The target is the Glr1424 protein of Gloeobacter, or possibly one domain of it: MAGPFTADFAVEPLSSKQLGRLLADLRSELEILYGPRLVRSVLFGSYARGAAGSESDVDVLTVLTDPVDPMLEIERTGALVGRLLSEHGKLVGLLAVGKLLYDTGGWSLVENVREEGIEF

The starting design is a 92-residue minibinder: MTIQEYFEEELEKALKEKNLPAVVKLAFMQQRFEVFKENGSPEEQLEYFKASVFTAEEIEKLAEKPEKKEALIKYALFRAKGRVLEALKKLQ

Backbone model:
């Protein structure tokens, strides 16, 4: 097997099967990492729209029980995102928000995730 | 400050410090604009933008092994554009 970051970084979008494996891996790790804090995990962006291109990241919104400090959570998940990049060949754009912001926020990013996102 | 102003300041700082991990982070961040640019920007959206990719410290950890460093730089080069791409070419 070629190494995790071989010269063949997938220049193509992940297939549905490859995406499914990545999301299952991610969900399993999020459950371990967050336990009861994990309210939902939602795929959004170009993969959720079926419009992913060769440079597309896998955009995921993680909804956690409040309070949420996004800088703390990027530090907490950095090793996980790094491993996923190594093993699956795509960057997961992992964004953590609190349940209050997700349920009641007027932020159009969150509204778009609620509209087009695919919970997994 | 705006997400674009933040990005430019971080690029200038990384170039001045010759901080390759920071430039790699910016190559990953550069593509995140699509997530944020159409959504309007309250001041707090900047914190979420900052938290949308690895820290520079995590980039350094990923690059500890030579083969992972090479692959990470190739991936950064593949996605980077403009001044970030130029910076990667100069510092790698």
């Amino acid at each position: 097997m070629a190494g995790p970051f071989t010269a063949d970084f997938a220049v193509e979008p992940l297939s549905s099967k490859q995406l499914g494996r990545l999301l299952a891996d991610l969900r399993s790790e999020l459950e371990i990492l967050y336990g009861p804090r994990l309210v939902r995990s939602v795929l959004f962006g170009s993969y959720a729209r079926g419009a992913a291109g060769s440079e597309s990241d896998v955009d995921v919104l993680t909804v956690l029980t409040d309070p949420v400090d996004p800088m703390l959570e990027i530090e907490r998940t950095g090793a996980l995102v790094g491993r996923l990049l190594s093993e699956h060949g795509k960057l997961v754009g992992l964004l953590a928000v609190g349940k209050l912001l997700y349920d009641t926020g007027g932020w159009s990013l969150v509204e778009n995730v609620r509209e087009e996102g695919i919970e997994f | 400050m705006t997400i674009q102003e933040y990005f430019e300041e971080e690029l200038e700082k990384a170039l001045k410090e010759k901080n390759l991990p920071a430039v790699v982070k910016l190559a990953f961040m550069q593509q995140r604009f699509e997530v944020f640019k159409e959504n309007g920007s309250p001041e707090e959206q900047l914190e979420y933008f900052k938290a949308s990719v690895f820290t520079a410290e995590e980039i350094e950890k990923l690059a500890e092994k030579p083969e992972k460093k090479e692959a990470l730089i190739k991936y950064a080069l593949f996605r980077a554009k403009g001044r970030v791409l130029e910076a990667l070419k100069k510092l790698q």

The site on the target combines a largely nonpolar surface, including P70, I74, V81, L85, L91 and W107, with an acidic patch formed by E55, D57 and D59. All structures and binding effects described here are computed, not measured. Each candidate is made from the best design so far, called the parent, and compared with it.

## Candidate 1: N39L and Y75S

Binder N39 hydrogen-bonds to target S108 and the L109 backbone, while binder Y75 rests against target F9 and L85. As a result of N39L and Y75S, predicted affinity falls sharply. No reliable bound arrangement emerges. Losing either the hydrogen bonds or the aromatic packing could be responsible.

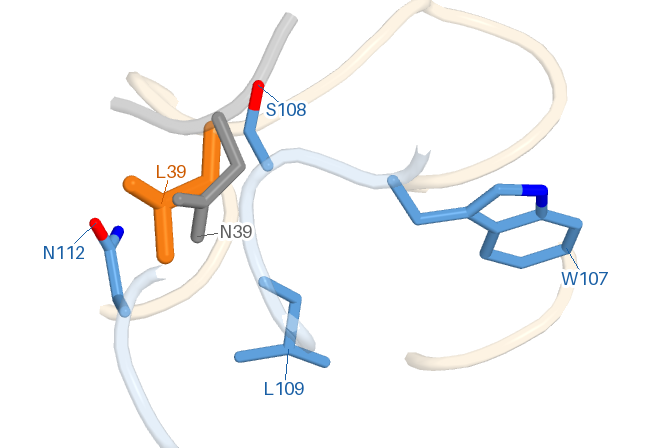
N39L, with the old side chain in gray, the new in orange, and target W107, S108, L109 and N112 in blue. Each close-up shows one of several predicted models, with close polar atoms joined by dashes; a bond that most other predictions lack is treated as absent in the text.

## Candidate 2: Q31R and N39E

Binder Q31 grazes target E55, and N39 holds the target's S108–L109 loop. The Q31R and N39E variant is predicted to leave the binder about as able to bind. R31 forms a salt bridge with E55 as binder K81 loses its own, and E39 trades the loop hydrogen bonds for contact with target W107. Gains and losses may cancel, and neither replacement is kept.

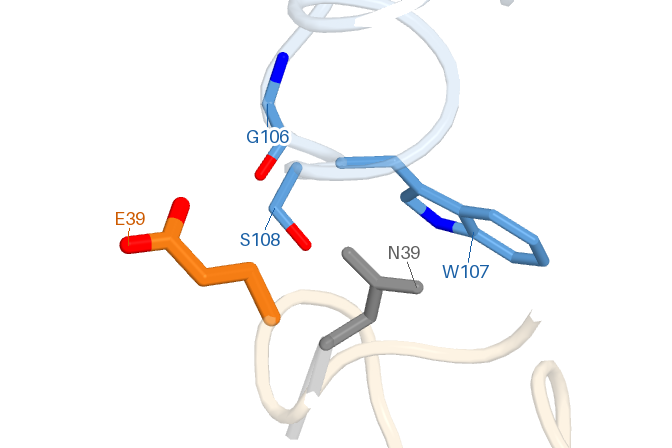
N39E beside target G106, W107 and S108, with the old binder laid onto the new pose.

## Candidate 3: K68F and F78L

In binder helix 5, K68 brushes target F5 and S86, and F78 lies against target V11, S54 and E55. In terms of predicted binding, the pair is a step backward. F68 settles on S86, but L78 finds no stable partner, and binder Y48 loses target V97. Leucine may lack the reach of the ring it replaces.

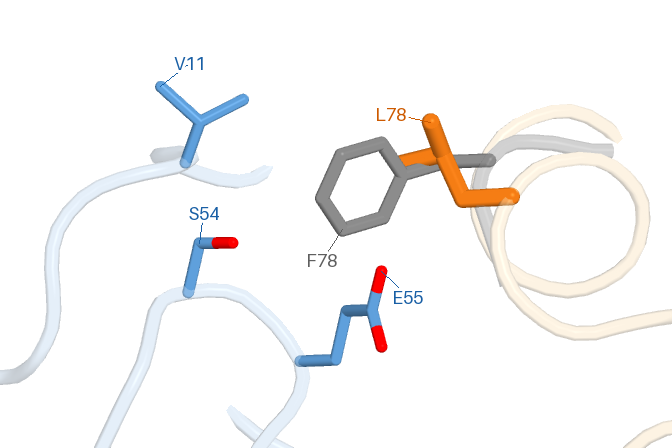
F78L with target V11, S54 and E55.

## Candidate 4: S52D and F54L

In a binder loop, S52 skims target I74 and G93, while F54 covers target V81, G82, L85 and L91. Following these replacements, the binder is predicted to bind more strongly. D52 meets target L95, and L54 sits on target G78, V81 and G82. Hydrogen bonds appear from the binder's E38 backbone to target S108 and from binder K68 to target S86. Leucine may fit this glycine-lined helix face better, although its effect cannot be separated from that of D52. Both are carried forward.

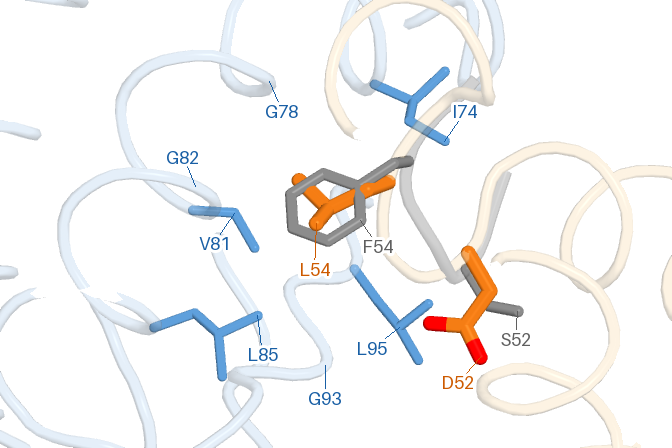
F54L and S52D with target I74, G78, V81, G82, L85, G93 and L95.

## Candidate 5: Y48Q

Y48, in binder helix 3, nestles among target P70, V97 and W107. As a result of Y48Q, expected affinity drops steeply. The complex cannot be modelled with confidence. A flexible, polar amide is probably a poor substitute for a broad ring among these nonpolar residues.

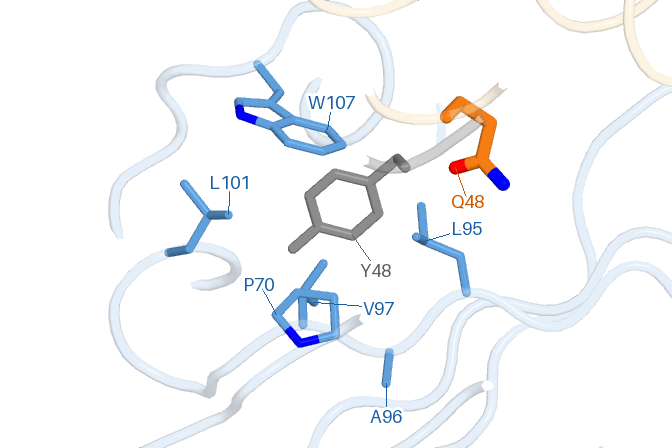
Y48Q with target P70, L95, A96, V97, L101 and W107.

## Candidate 6: K68R

Binder K68 now hydrogen-bonds to target S86. The K68R variant is predicted to bind about as well as the parent. R68 only brushes target F5, and binder D52 leaves target L95. Binder E38 loses its bond to target S108, while binder N39 gains one to that residue's backbone. The S86 bond therefore seems dispensable, but the parent stays.

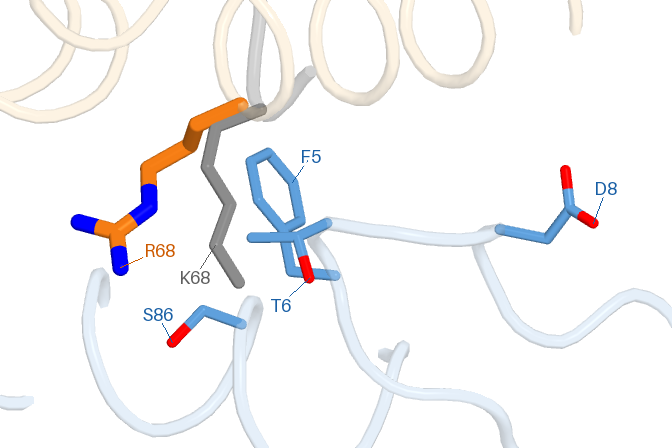
K68R with target F5, T6, D8 and S86.

## Candidate 7: F28T

F28, in binder helix 2, presses against target L85 and L91. For modelled binding, F28T is a large step backward. T28 scarcely reaches L91, and the binder also loses hydrogen bonds to target S108 and L109 and a contact with P70. The large hydrophobic ring probably helps seat the wider interface in a way that small, polar threonine cannot.

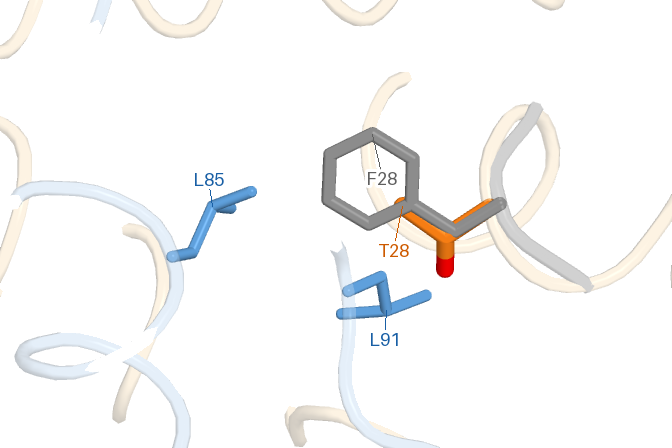
F28T with target L85 and L91.

## Candidate 8: E44P and V53T

Binder E44 lightly touches target W107, and binder V53 rests on target L91. Following E44P and V53T, the binder is expected to bind far more weakly. Its placement becomes uncertain. Proline may disturb helix 3, or threonine may bring an unwelcome hydroxyl to a nonpolar contact.

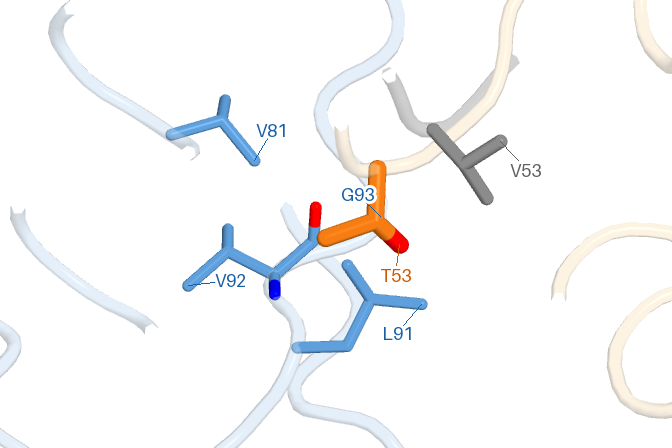
V53T near target V81, L91, V92 and G93, with the variant laid onto the parent's pose.

## Candidate 9: F36M and Y48M

Binder F36 contacts target L95, and binder Y48 contacts target P70, V97 and W107. With both changed to methionine, computed affinity decreases greatly. No dependable complex is obtained. Together with Y48Q, this suggests that ring shape matters beyond hydrophobicity, though F36M may share the responsibility.

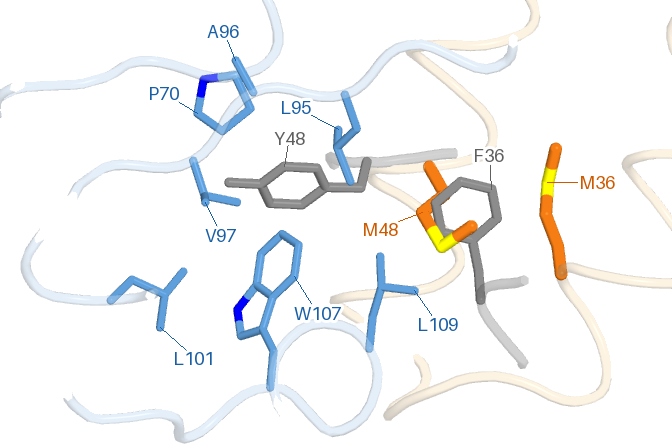
Y48M and F36M with target residues including P70, L95, V97 and W107.

## Candidate 10: K50R

K50, in binder helix 3, makes only glancing contact with target M71 and I74. The K50R variant is predicted to leave the binder better able to bind. R50 touches the same residues just as lightly, and binder D52 loses target L95, so the contacts do not explain the gain. R50 joins D52 and L54 in the parent.

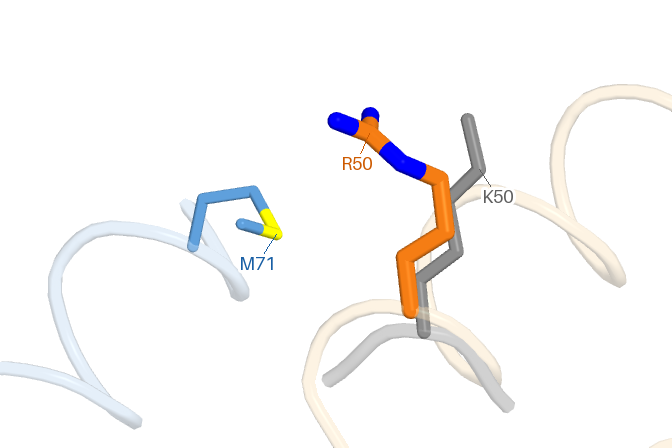
K50R with target M71.

## Candidate 11: E47L

Binder E47 lies on target P70, close to the like charge of target D69. In terms of predicted binding, E47L is neither a clear gain nor a loss. L47 contacts P70 and M71, and binder R50 and D52 gain packing, but binder A51 and K74 lose target I74 and F9, respectively. These losses may offset any relief of repulsion, and the replacement is not kept.

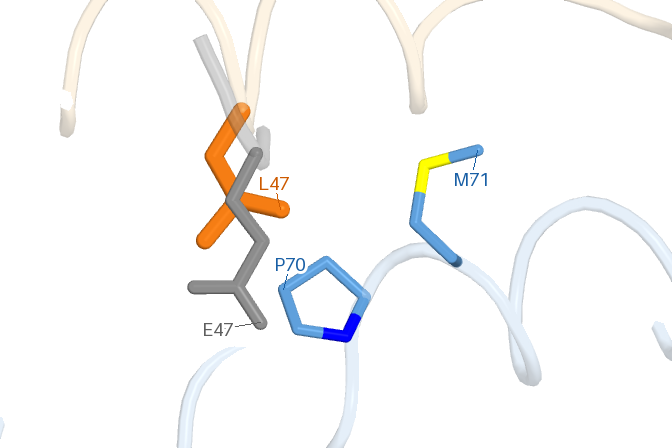
E47L with target P70 and M71.

## Candidate 12: Q31R and N39E

In the current parent, Q31 still grazes target E55, while N39 contacts target W107 and L109 and hydrogen-bonds to S108 and the backbones of S108 and L109. Following Q31R and N39E, the binder is predicted to bind much more weakly. R31 again pairs with E55, but E39 hardly engages the loop, and binder A51 and V53 lose target P70 and L91. The pair tolerated in candidate 2 may cost more here because N39 is now more fully engaged.

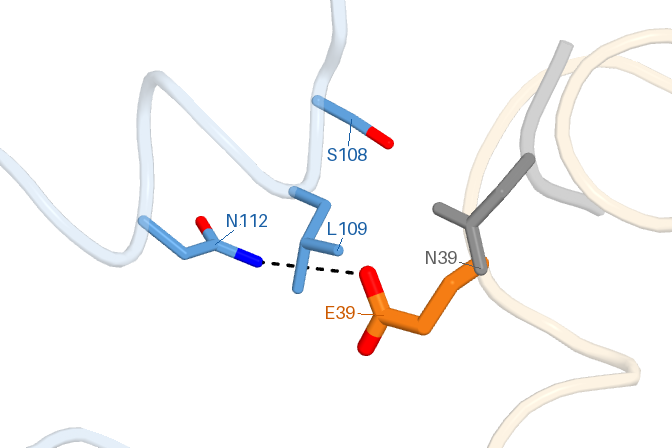
N39E near target S108, L109 and N112, with the old binder laid onto the new pose.

## Candidate 13: E47D and L54F

Binder E47 touches target P70, and binder L54 fits against target G78, V81 and G82. As a result of E47D and L54F, modelled affinity falls heavily. D47 merely skims target M71, and F54 meets target E75 instead of its original partners. Binder V53 and T55 lose target L91 and I74, suggesting that the ring displaces this loop, although the shorter acid may also contribute.

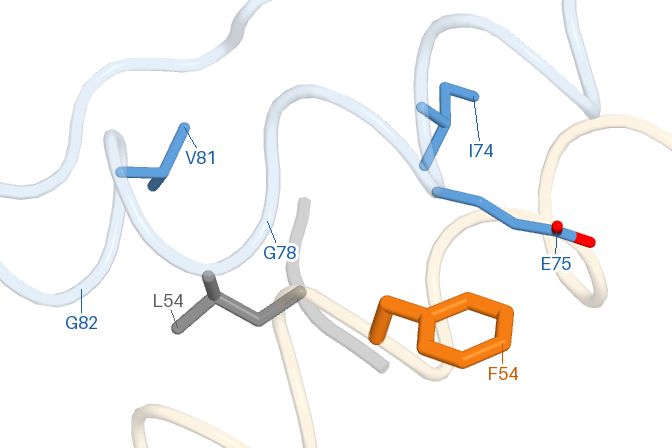
L54F with target I74, E75, G78, V81 and G82.

## Candidate 14: R50W and A71L

Binder R50 brushes target M71 and I74, while binder A71 tucks against target F5 and T6. The R50W and A71L variant is expected to be far less able to bind. No trustworthy pose is found. Both replacements add bulk, and leucine may not fit where alanine already meets the target, but neither is tested alone.

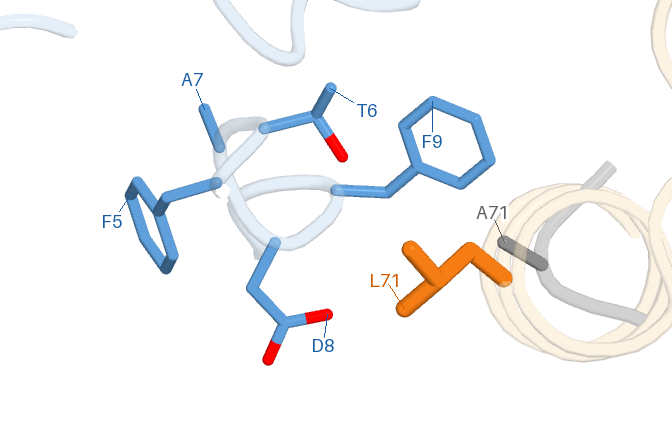
A71L with target F5, T6, A7, D8 and F9.

## Candidate 15: E47K and L62R

Binder E47 sits by target D69 and P70, and L62, in binder helix 4, lies on target G82. In computed binding, the pair is a major setback. K47 forms no salt bridge with D69, while R62 contacts G82 and target R83. Despite new contacts with target E55 and V81, binder F28, A51 and V53 lose target L85, P70 and L91, respectively. Repulsion between the arginines may shift the binder.

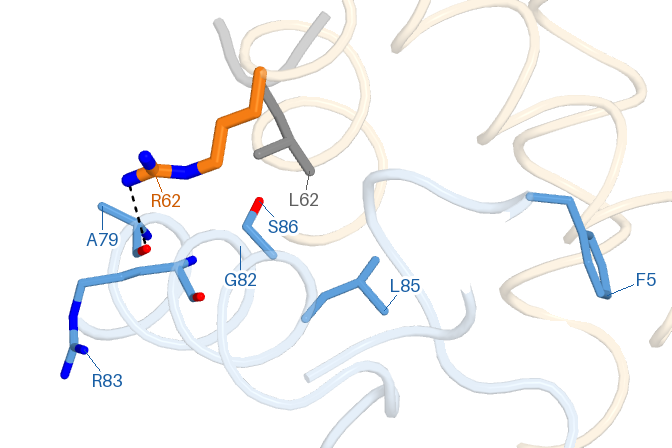
L62R with target F5, A79, G82, R83, L85 and S86.

## Candidate 16: N39E and L54F

Binder N39 grips the target's W107–L109 loop, and binder L54 rests on target G78, V81 and G82. Following N39E and L54F, the binder is predicted to bind far more weakly. No bound geometry can be assigned reliably. The disturbances suspected in candidates 12 and 13 may both be at work.

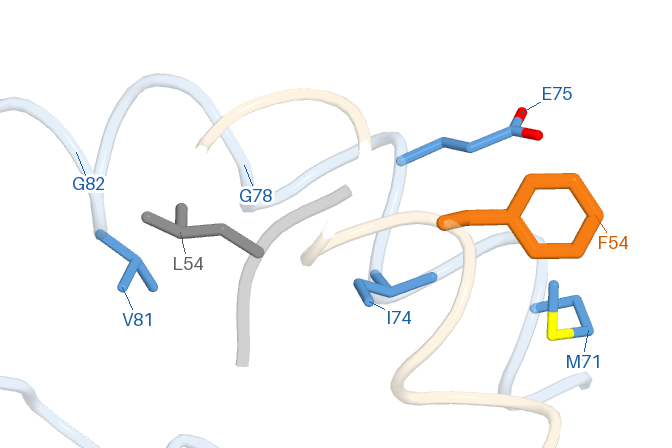
L54F near target M71, I74, E75, G78, V81 and G82, with the variant laid onto the parent's pose.

## The resulting design

The best design by prediction is candidate 10, carrying K50R, S52D and F54L: MTIQEYFEEELEKALKEKNLPAVVKLAFMQQRFEVFKENGSPEEQLEYFRADVLTAEEIEKLAEKPEKKEALIKYALFRAKGRVLEALKKLQ

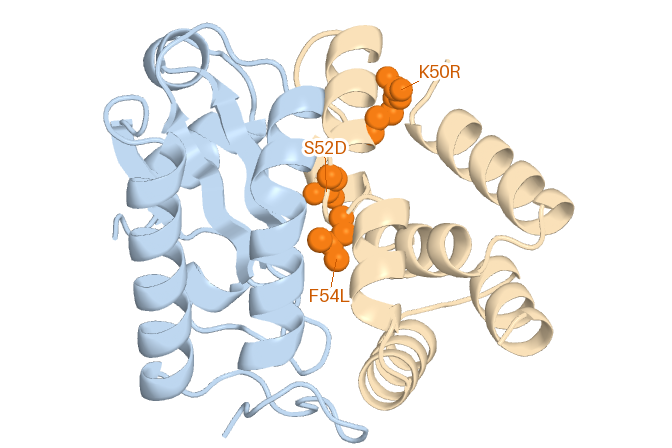
The whole final complex, with the target in pale blue, the binder in pale orange, and side chains that differ from the start as orange spheres.

The predictions favor aromatic binder residues on the target's nonpolar surface. The clearest cases, each tested by a single replacement, are F28 against target L85 and L91, and Y48 against target P70 and W107. Binder F36, Y75 and F78 appear to help too, though they change only in paired replacements. Around these rings, the favored binder has compact nonpolar residues at V53, L54, L62 and A71, aspartate at 52, and arginine at 50, whose benefit remains unexplained.

For polar contacts, the predictions favor the neutral amide of binder N39 against the target's S108–L109 loop. They also place basic residues at the acidic patch: binder R32 with target D57 and D59, R79 with D57, and K81 with E55, although these positions are never varied. The predictions argue against exchanging the central rings for smaller or polar side chains and, less directly, against an acid at binder position 39, proline in helix 3, extra bulk at 54 or 71, and a positive charge beside target R83.